Changing a nanobody against an SseB N-terminal domain protein

The target was an SseB protein N-terminal domain-containing protein from Kibdelosporangium, possibly a single domain of it: MVAAFRRATVYAERHDTAIPMRDYPAGQGLWLPVYSSLAEMARSLGRECAFFSLSGADLLDDLVPCLTRAHGRIIAVMLDPDSAHAMAFPPVRGIVPDDIAVSGGGR

The starting binder was a nanobody (VHH): DVQLVESGGGVVQPGGSLRLSCVASGYTFNFVLVGWYRQAPGKEREKVAHILSDGFTDYADSAKGRFTISRDESKNTVYLQMNSLRPEDTAAYYCRALPFDSPGFYWGQGTLVTVSS

A model of the two together, with the target as the first chain:
Amino acid sequence: MVAAFRRATVYAERHDTAIPMRDYPAGQGLWLPVYSSLAEMARSLGRECAFFSLSGADLLDDLVPCLTRAHGRIIAVMLDPDSAHAMAFPPVRGIVPDDIAVSGGGR
Amino acid sequence: DVQLVESGGGVVQPGGSLRLSCVASGYTFNFVLVGWYRQAPGKEREKVAHILSDGFTDYADSAKGRFTISRDESKNTVYLQMNSLRPEDTAAYYCRALPFDSPGFYWGQGTLVTVSS
């Protein structure tokens, strides 16, 4: 599933110079909503919005690490968050670069 | 299509300074993320510095304290100020950007920096 995500193009909302992320109050985490299509984005947000797009690989390898350092908080990516096919990509080894990866959620 | 154009490379002595520039041709340079990368002969391309749309900057360990990435919105330009240059900084330097309203990352053509006596 990660490999398919990495090859895909995803869309993200942009507010002027900001990238909206949702605070996840179980600790210090943030999550970044991304969408598999502009139609999914429009359905989920219920409005027109400014956006940008990139590959899942560029998102996980370049943008997420930079946002993580900027916010000082862990970031999980959430694909299509308001759909039946919503999927999370947590910031763990094998998903994001090791220098920003946290321990998996599983002990 | 977005075209990125780097400039400011050249030959400089150790301890010297250069400022590299990156502009987007034909469009307002409105970006989510811009980075500078470099590639020395026979080596893999490596990150040097990033700047986010909100102004946050991040640096590779080799660049910290010597290099500064910055943005001038009025000129649609991203800069890399390189100070205290060393022979190991010799490389082709590339701008890479994730622009607003264009899909994916774009690369510039590169600009050469040579640091030698």

Residues are numbered sequentially along each chain, without an antibody numbering scheme. The target's site had a helical part running from acidic Asp58 and Asp62 through nonpolar Leu63, Cys66 and Leu67 to Arg69 and Ala70. It also included strand residues, among them Phe52, Ser53 and Leu54, and loop residues Arg14, Asp16, Thr17 and Ile19. All structures and binding effects here were computed rather than measured, and may be mistaken.

The first candidate carried L98T in CDR3, where the binder's Leu98 lay against target Phe52 and Leu54. Grafting it onto the starting design greatly loosened the predicted grip. No reliable pose emerged. Threonine is shorter and more polar than leucine, and probably covered this hydrophobic patch poorly.

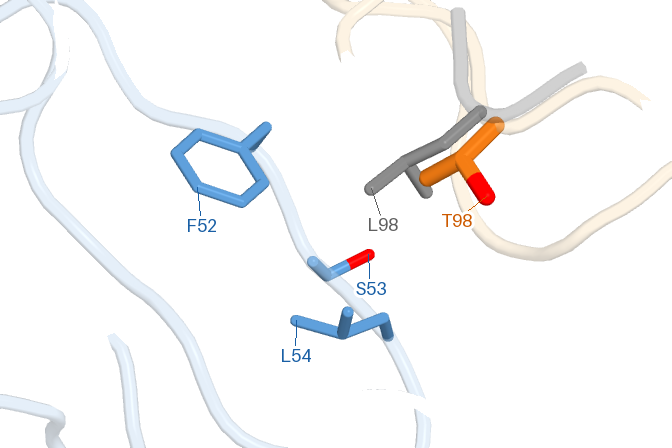
L98T beside target Phe52, Ser53 and Leu54, with the old side chain gray, the new one orange and target residues blue. Here and below, any dashes link polar atoms that lie close in one sampled model; the discussion ignores those that don't recur across predictions.

The next candidate paired V34A in CDR1 with F105S in CDR3. Binder Val34 had no lasting contact, while Phe105 rested against target Asp58 and Asp62. With both changes, predicted engagement was enhanced, and this became the best design so far. Ser105 hydrogen-bonded to target Asp58, and Ala34 stayed out of contact. Binder Leu98 traded target Leu54 for Asp58, and Gly104 lost a backbone hydrogen bond to target Ser53. A hydroxyl plausibly suited the acidic surface better than a phenyl ring, though V34A may have contributed.

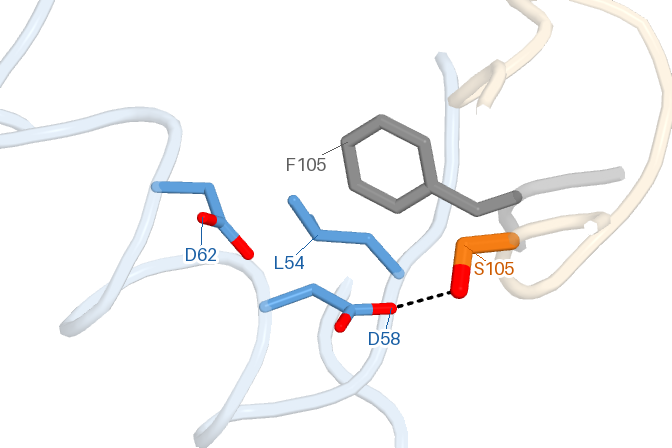
F105S with target Leu54, Asp58 and Asp62.

D58V replaced the binder's own Asp58, in CDR2, which lay against target Arg69 and formed a salt bridge with it. Predicted binding stayed about level, and the change was not kept. Val58 touched target Cys66 and Arg69, so nonpolar contact may have made up for the lost charge pair.

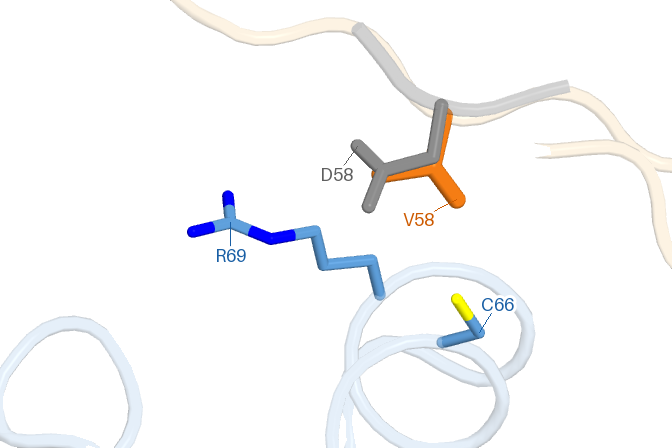
D58V with target Cys66 and Arg69.

S53V and S102T came together. Binder Ser53, in CDR2, hydrogen-bonded to the backbone of target Thr17, and Ser102, in CDR3, only grazed target Ser53. The computed verdict was impaired binding. Val53 touched Thr17 without the hydrogen bond, and Thr102 made no lasting contact. The lost bond or the added bulk could have been responsible, but the changes were not separated.

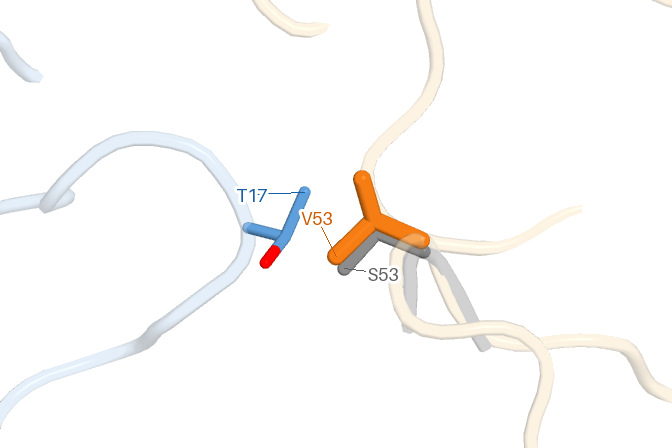
S53V with target Thr17.

Another candidate combined D58Y and S105P, replacing the binder residues that paired with target Arg69 and target Asp58, respectively. Grafting them onto the best design so far loosened its predicted grip. Tyr58 lay against Arg69 and hydrogen-bonded to target Asp99, while Pro105 touched target Asp58 but had no hydrogen bond to offer. Either substitution may have carried the cost.

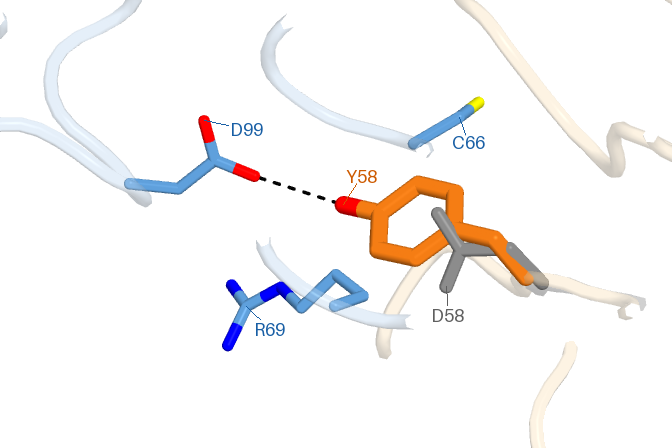
D58Y with target Cys66, Arg69 and Asp99.

F100Y added a hydroxyl to the binder's CDR3 Phe100, which sat against target Arg14, Thr17 and Phe52. Engagement was predicted to be impaired. Tyr100 kept Arg14 and Phe52, and exchanged its snug contact with Thr17 for a hydrogen bond to that residue's backbone. The bond perhaps failed to repay the cost of taking a hydroxyl out of water.

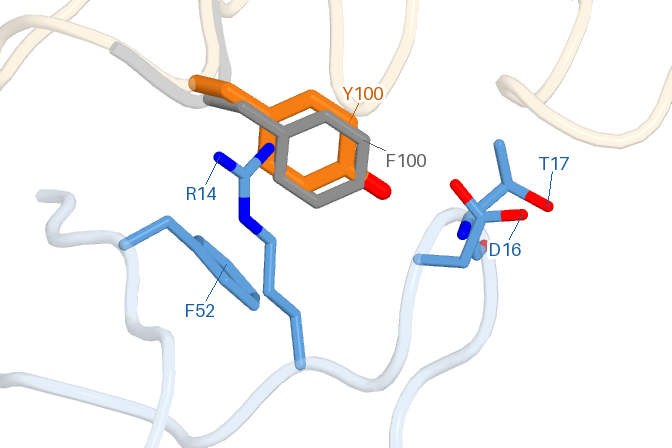
F100Y with target Arg14, Asp16, Thr17 and Phe52.

H50K in CDR2 was tried with D101T in CDR3. Binder His50 rested against target Asp62, and Asp101 formed a salt bridge with target Arg14. Predicted binding went down. Lys50 made a salt bridge with Asp62, while Thr101 had no lasting contact. The new charge pair may have been worth less than the old, particularly as binder Arg96 already paired with Asp62.

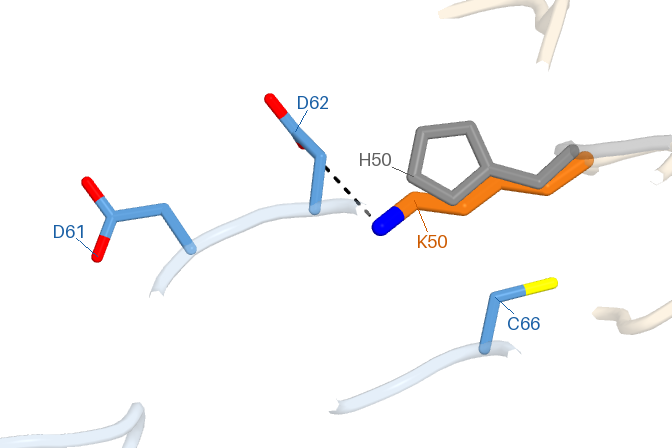
H50K with target Asp61, Asp62 and Cys66.

F100W and S105T enlarged the binder's ring beside target Arg14, Thr17 and Phe52, and the serine bonded to target Asp58. The computed verdict was essentially no change, and the pair was set aside. Trp100 kept the ring's contacts and reached target Ile19. Thr105 kept the hydrogen bond and pressed against target Asp58, while binder Leu98 shifted back to target Leu54. The changes might each have been neutral, or might have cancelled.

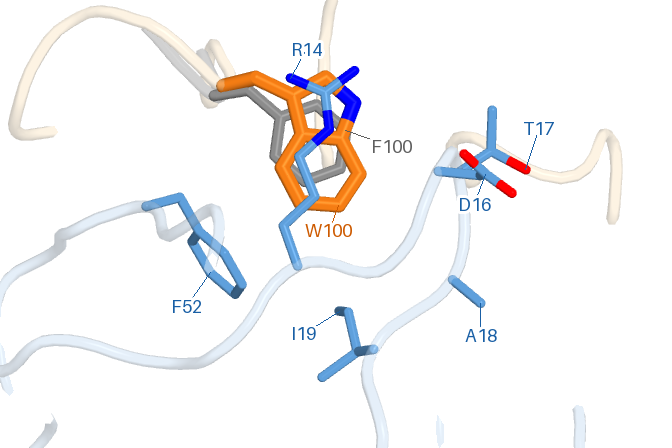
F100W with target Arg14, Asp16, Thr17, Ala18, Ile19 and Phe52.

F100W was then tried alone, again replacing the phenylalanine against target Arg14, Thr17 and Phe52. Grafting it on improved the predicted grip, giving a new best design so far. Trp100 touched the same residues, so the gain probably came from a broader ring covering them more fully; an indole also stacks well against arginine. By comparison, S105T seemed to have offset this benefit in the previous candidate.

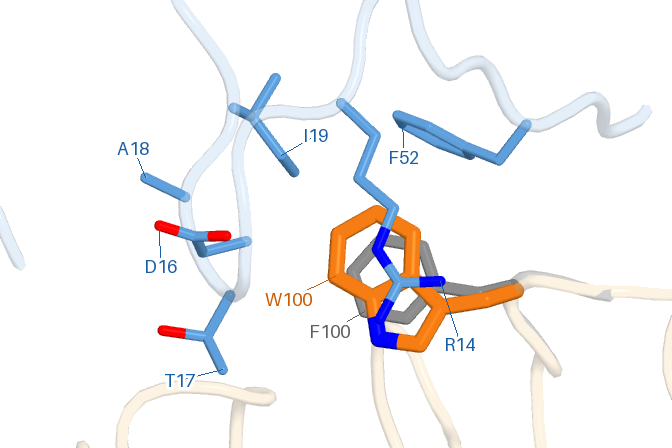
F100W alone, with target Arg14, Asp16, Thr17, Ala18, Ile19 and Phe52.

V32I in CDR1 was paired with F56L in CDR2. Binder Val32 touched target Phe52 and Leu63, while Phe56 spanned target Cys66, Arg69 and Ala70. With this pair, modelled engagement was impaired. Ile32 kept the valine's contacts, but Leu56 retained only Ala70. Reduced coverage of the helix was the likelier cause, though crowding by isoleucine could not be excluded.

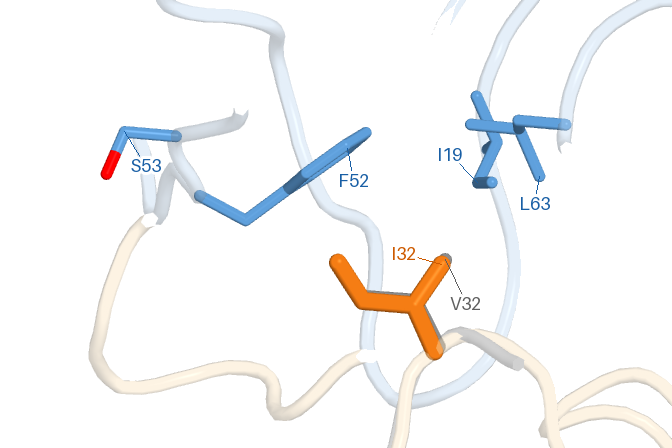
V32I with target Ile19, Phe52, Ser53 and Leu63.

The next candidate carried D58F and S105T, at the binder's salt bridge to target Arg69 and its hydrogen bond to target Asp58. Predicted binding fell sharply. Phe58 touched Arg69 without a charge pair, and Thr105 kept the hydrogen bond. Binder Val32 and Leu52 lost target Leu63 and Leu67, respectively. Since valine had been tolerated at position 58, a bulky ring disturbing the fit seemed more plausible than charge loss alone, with S105T possibly adding to the cost.

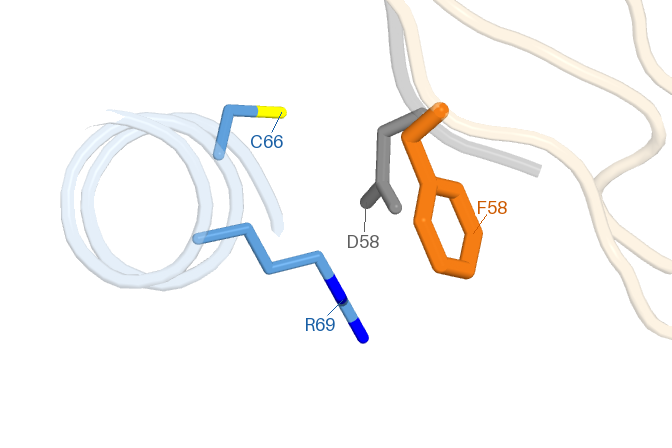
D58F with target Cys66 and Arg69.

R96V replaced the binder's CDR3 arginine, which formed salt bridges with target Asp58 and Asp62. The predicted verdict was impairment. Val96 made no lasting contact. Short and uncharged, it presumably could neither reach nor compensate the acidic patch.

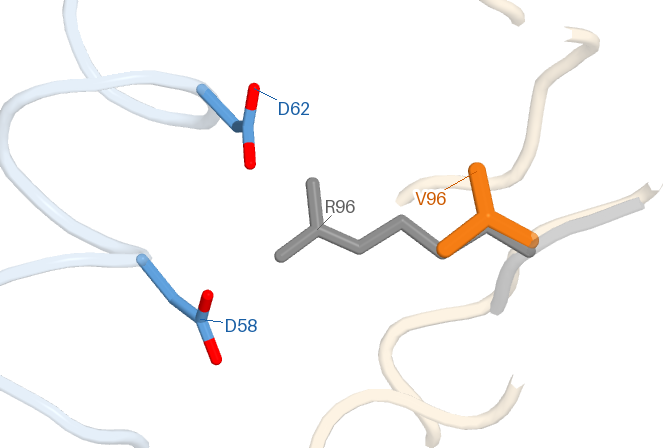
R96V with target Asp58 and Asp62.

S53L and S105E replaced the binder serines that hydrogen-bonded to the backbone of target Thr17 and to target Asp58. Grafting them onto the best design so far greatly loosened its computed grip. Leu53 touched Thr17 without the bond, and Glu105 brought a negative charge near target Asp58. Repulsion was a likely contributor, and leucine may also have been too large beside the loop.

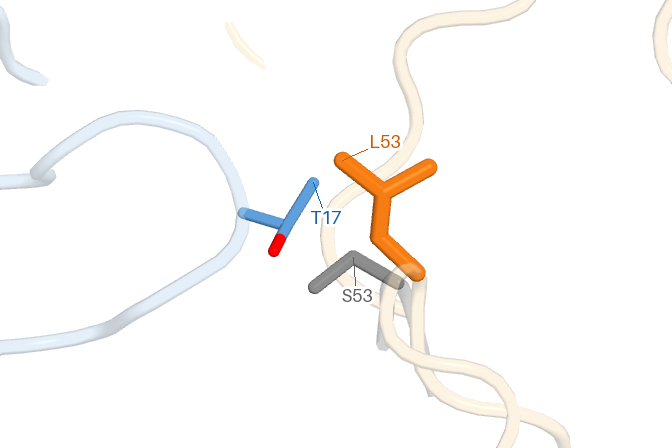
S53L with target Thr17.

V32P was combined with S105F, which restored the starting phenylalanine. Binder Val32 had touched target Phe52 and Leu63, and Ser105 had bonded to target Asp58. Engagement was predicted to be severely impaired. Pro32 only brushed target Ile19 and Phe52, and Phe105 met target Asp58 without a hydrogen bond. Proline may have distorted CDR1, compounding the loss of the serine.

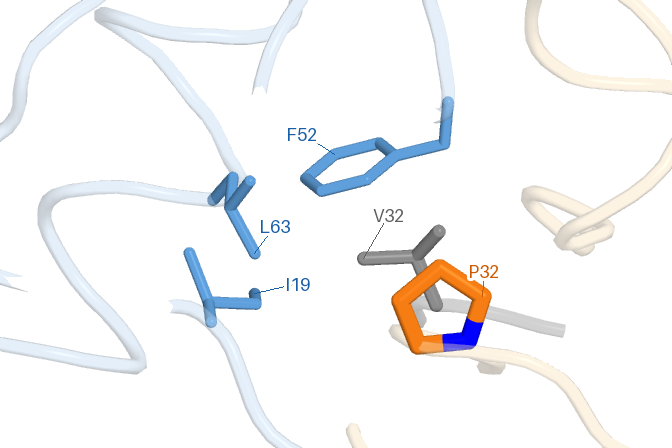
V32P with target Ile19, Phe52 and Leu63.

W100R and S105A removed the binder's indole from target Arg14, Thr17 and Phe52, and its hydroxyl from target Asp58. Predicted binding dropped steeply. Arg100 hydrogen-bonded to the backbone of target Asp16, but lost Thr17 and Phe52 and set its positive charge beside Arg14. Ala105 scarcely reached target Asp58. Repulsion, lost aromatic contact and the missing hydroxyl could all have contributed.

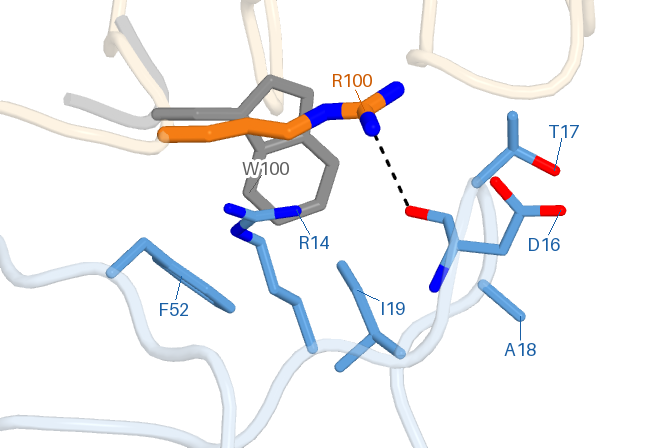
W100R with target Arg14, Asp16, Thr17, Ala18, Ile19 and Phe52.

L33R in CDR1 came with L52F in CDR2. Binder Leu33 lay against target Asp62 and Cys66, and Leu52 against Cys66 and Leu67. The computed verdict was a large impairment. No dependable pose was found, so the new contacts were unknown. A charge and a larger ring may have been hard to accommodate on this largely nonpolar stretch of helix.

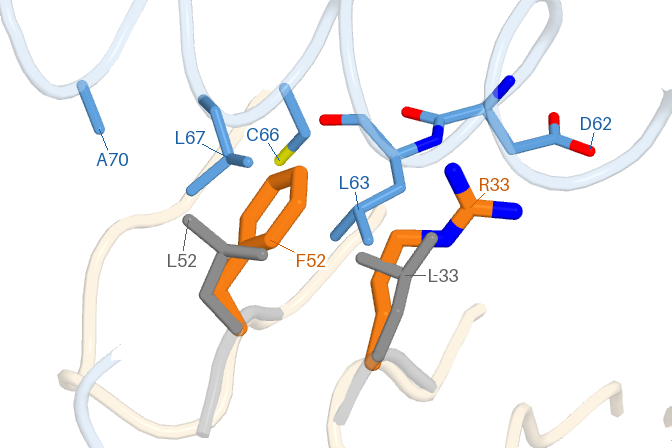
L33R and L52F laid onto the earlier design's pose, with target Asp62, Leu63, Cys66, Leu67 and Ala70.

S53A and D54S changed neighbors in CDR2. Binder Ser53 hydrogen-bonded to the backbone of target Thr17, which Asp54 only grazed. Grafting them on improved the predicted grip, and this became the best design so far. Ala53 nestled against Thr17, Ser54 still only grazed it, and binder Leu33 traded target Asp62 for Leu63. The serine's bond was apparently dispensable, which suggested that size had mattered with valine and leucine. Removing a negative charge near the loop bearing target Asp16 might also have helped; neither change was tested alone.

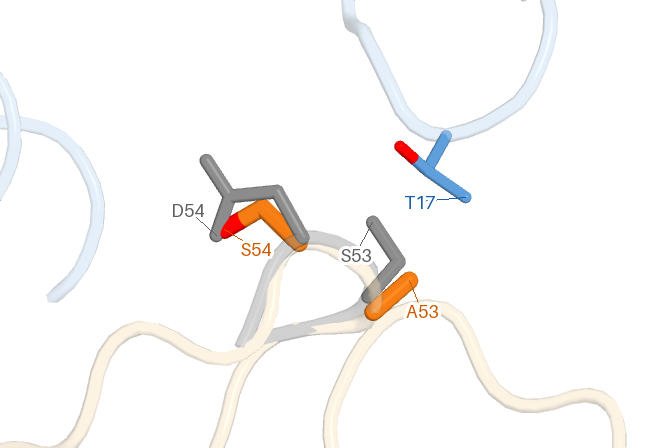
S53A and D54S with target Thr17.

D58Y was tried by itself, replacing the binder aspartate paired with target Arg69. Predicted engagement was impaired. Tyr58 touched target Cys66 and Arg69 and hydrogen-bonded to target Asp99. Binder Lys47 gained a salt bridge with target Asp62, but Phe56 lost Cys66. As with the earlier aromatics here, the ring probably disturbed neighboring contacts while giving up the charge pair.

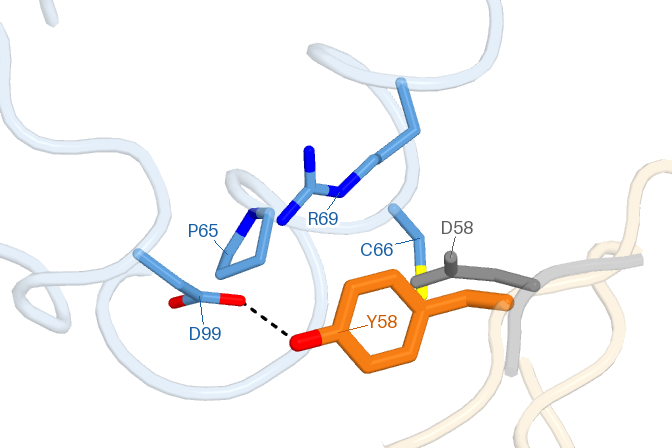
D58Y with target Pro65, Cys66, Arg69 and Asp99.

The best design overall carried V34A, S53A, D54S, F100W and F105S, and was predicted to bind far better than the start, with a confidently modelled interface: DVQLVESGGGVVQPGGSLRLSCVASGYTFNFVLAGWYRQAPGKEREKVAHILASGFTDYADSAKGRFTISRDESKNTVYLQMNSLRPEDTAAYYCRALPWDSPGSYWGQGTLVTVSS

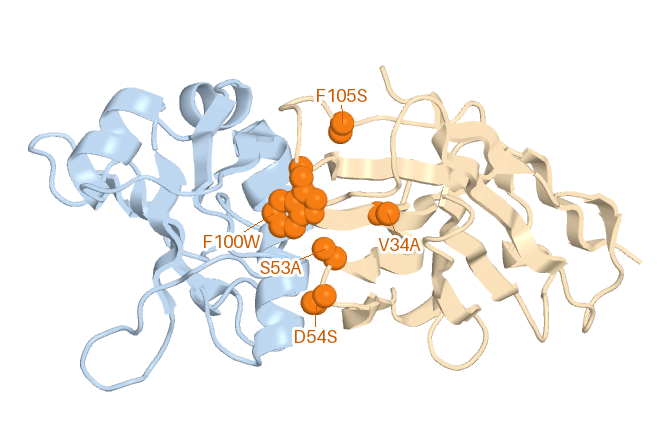
The final complex, with the target pale blue, the binder pale orange and side chains that differ from the start as orange spheres.

Against this target, the predictions favored a broad aromatic at binder position 100, covering target Arg14, Thr17 and Phe52, with tryptophan ahead of phenylalanine and tyrosine behind both. The acidic patch of target Asp58 and Asp62 was best met by binder Arg96 and a small hydroxyl at 105, with Leu98 retained alongside and framework Tyr37 bonded to Asp62. The favored designs covered the target's nonpolar surface with binder Val32, Leu33, Leu52 and Phe56, and placed small Ala53 and Ser54 beside target Thr17, though the evidence for these came from paired changes. Binder position 58, facing target Arg69, accepted aspartate or valine.

The predictions argued against aromatics at binder position 58, threonine at 98 and loss of the arginine at 96. Less directly, they disfavored bulk at 53, proline at 32, and matching charges placed beside target Arg14 or Asp58. They also gave little reward for a new hydrogen bond or salt bridge that came at the expense of existing contacts.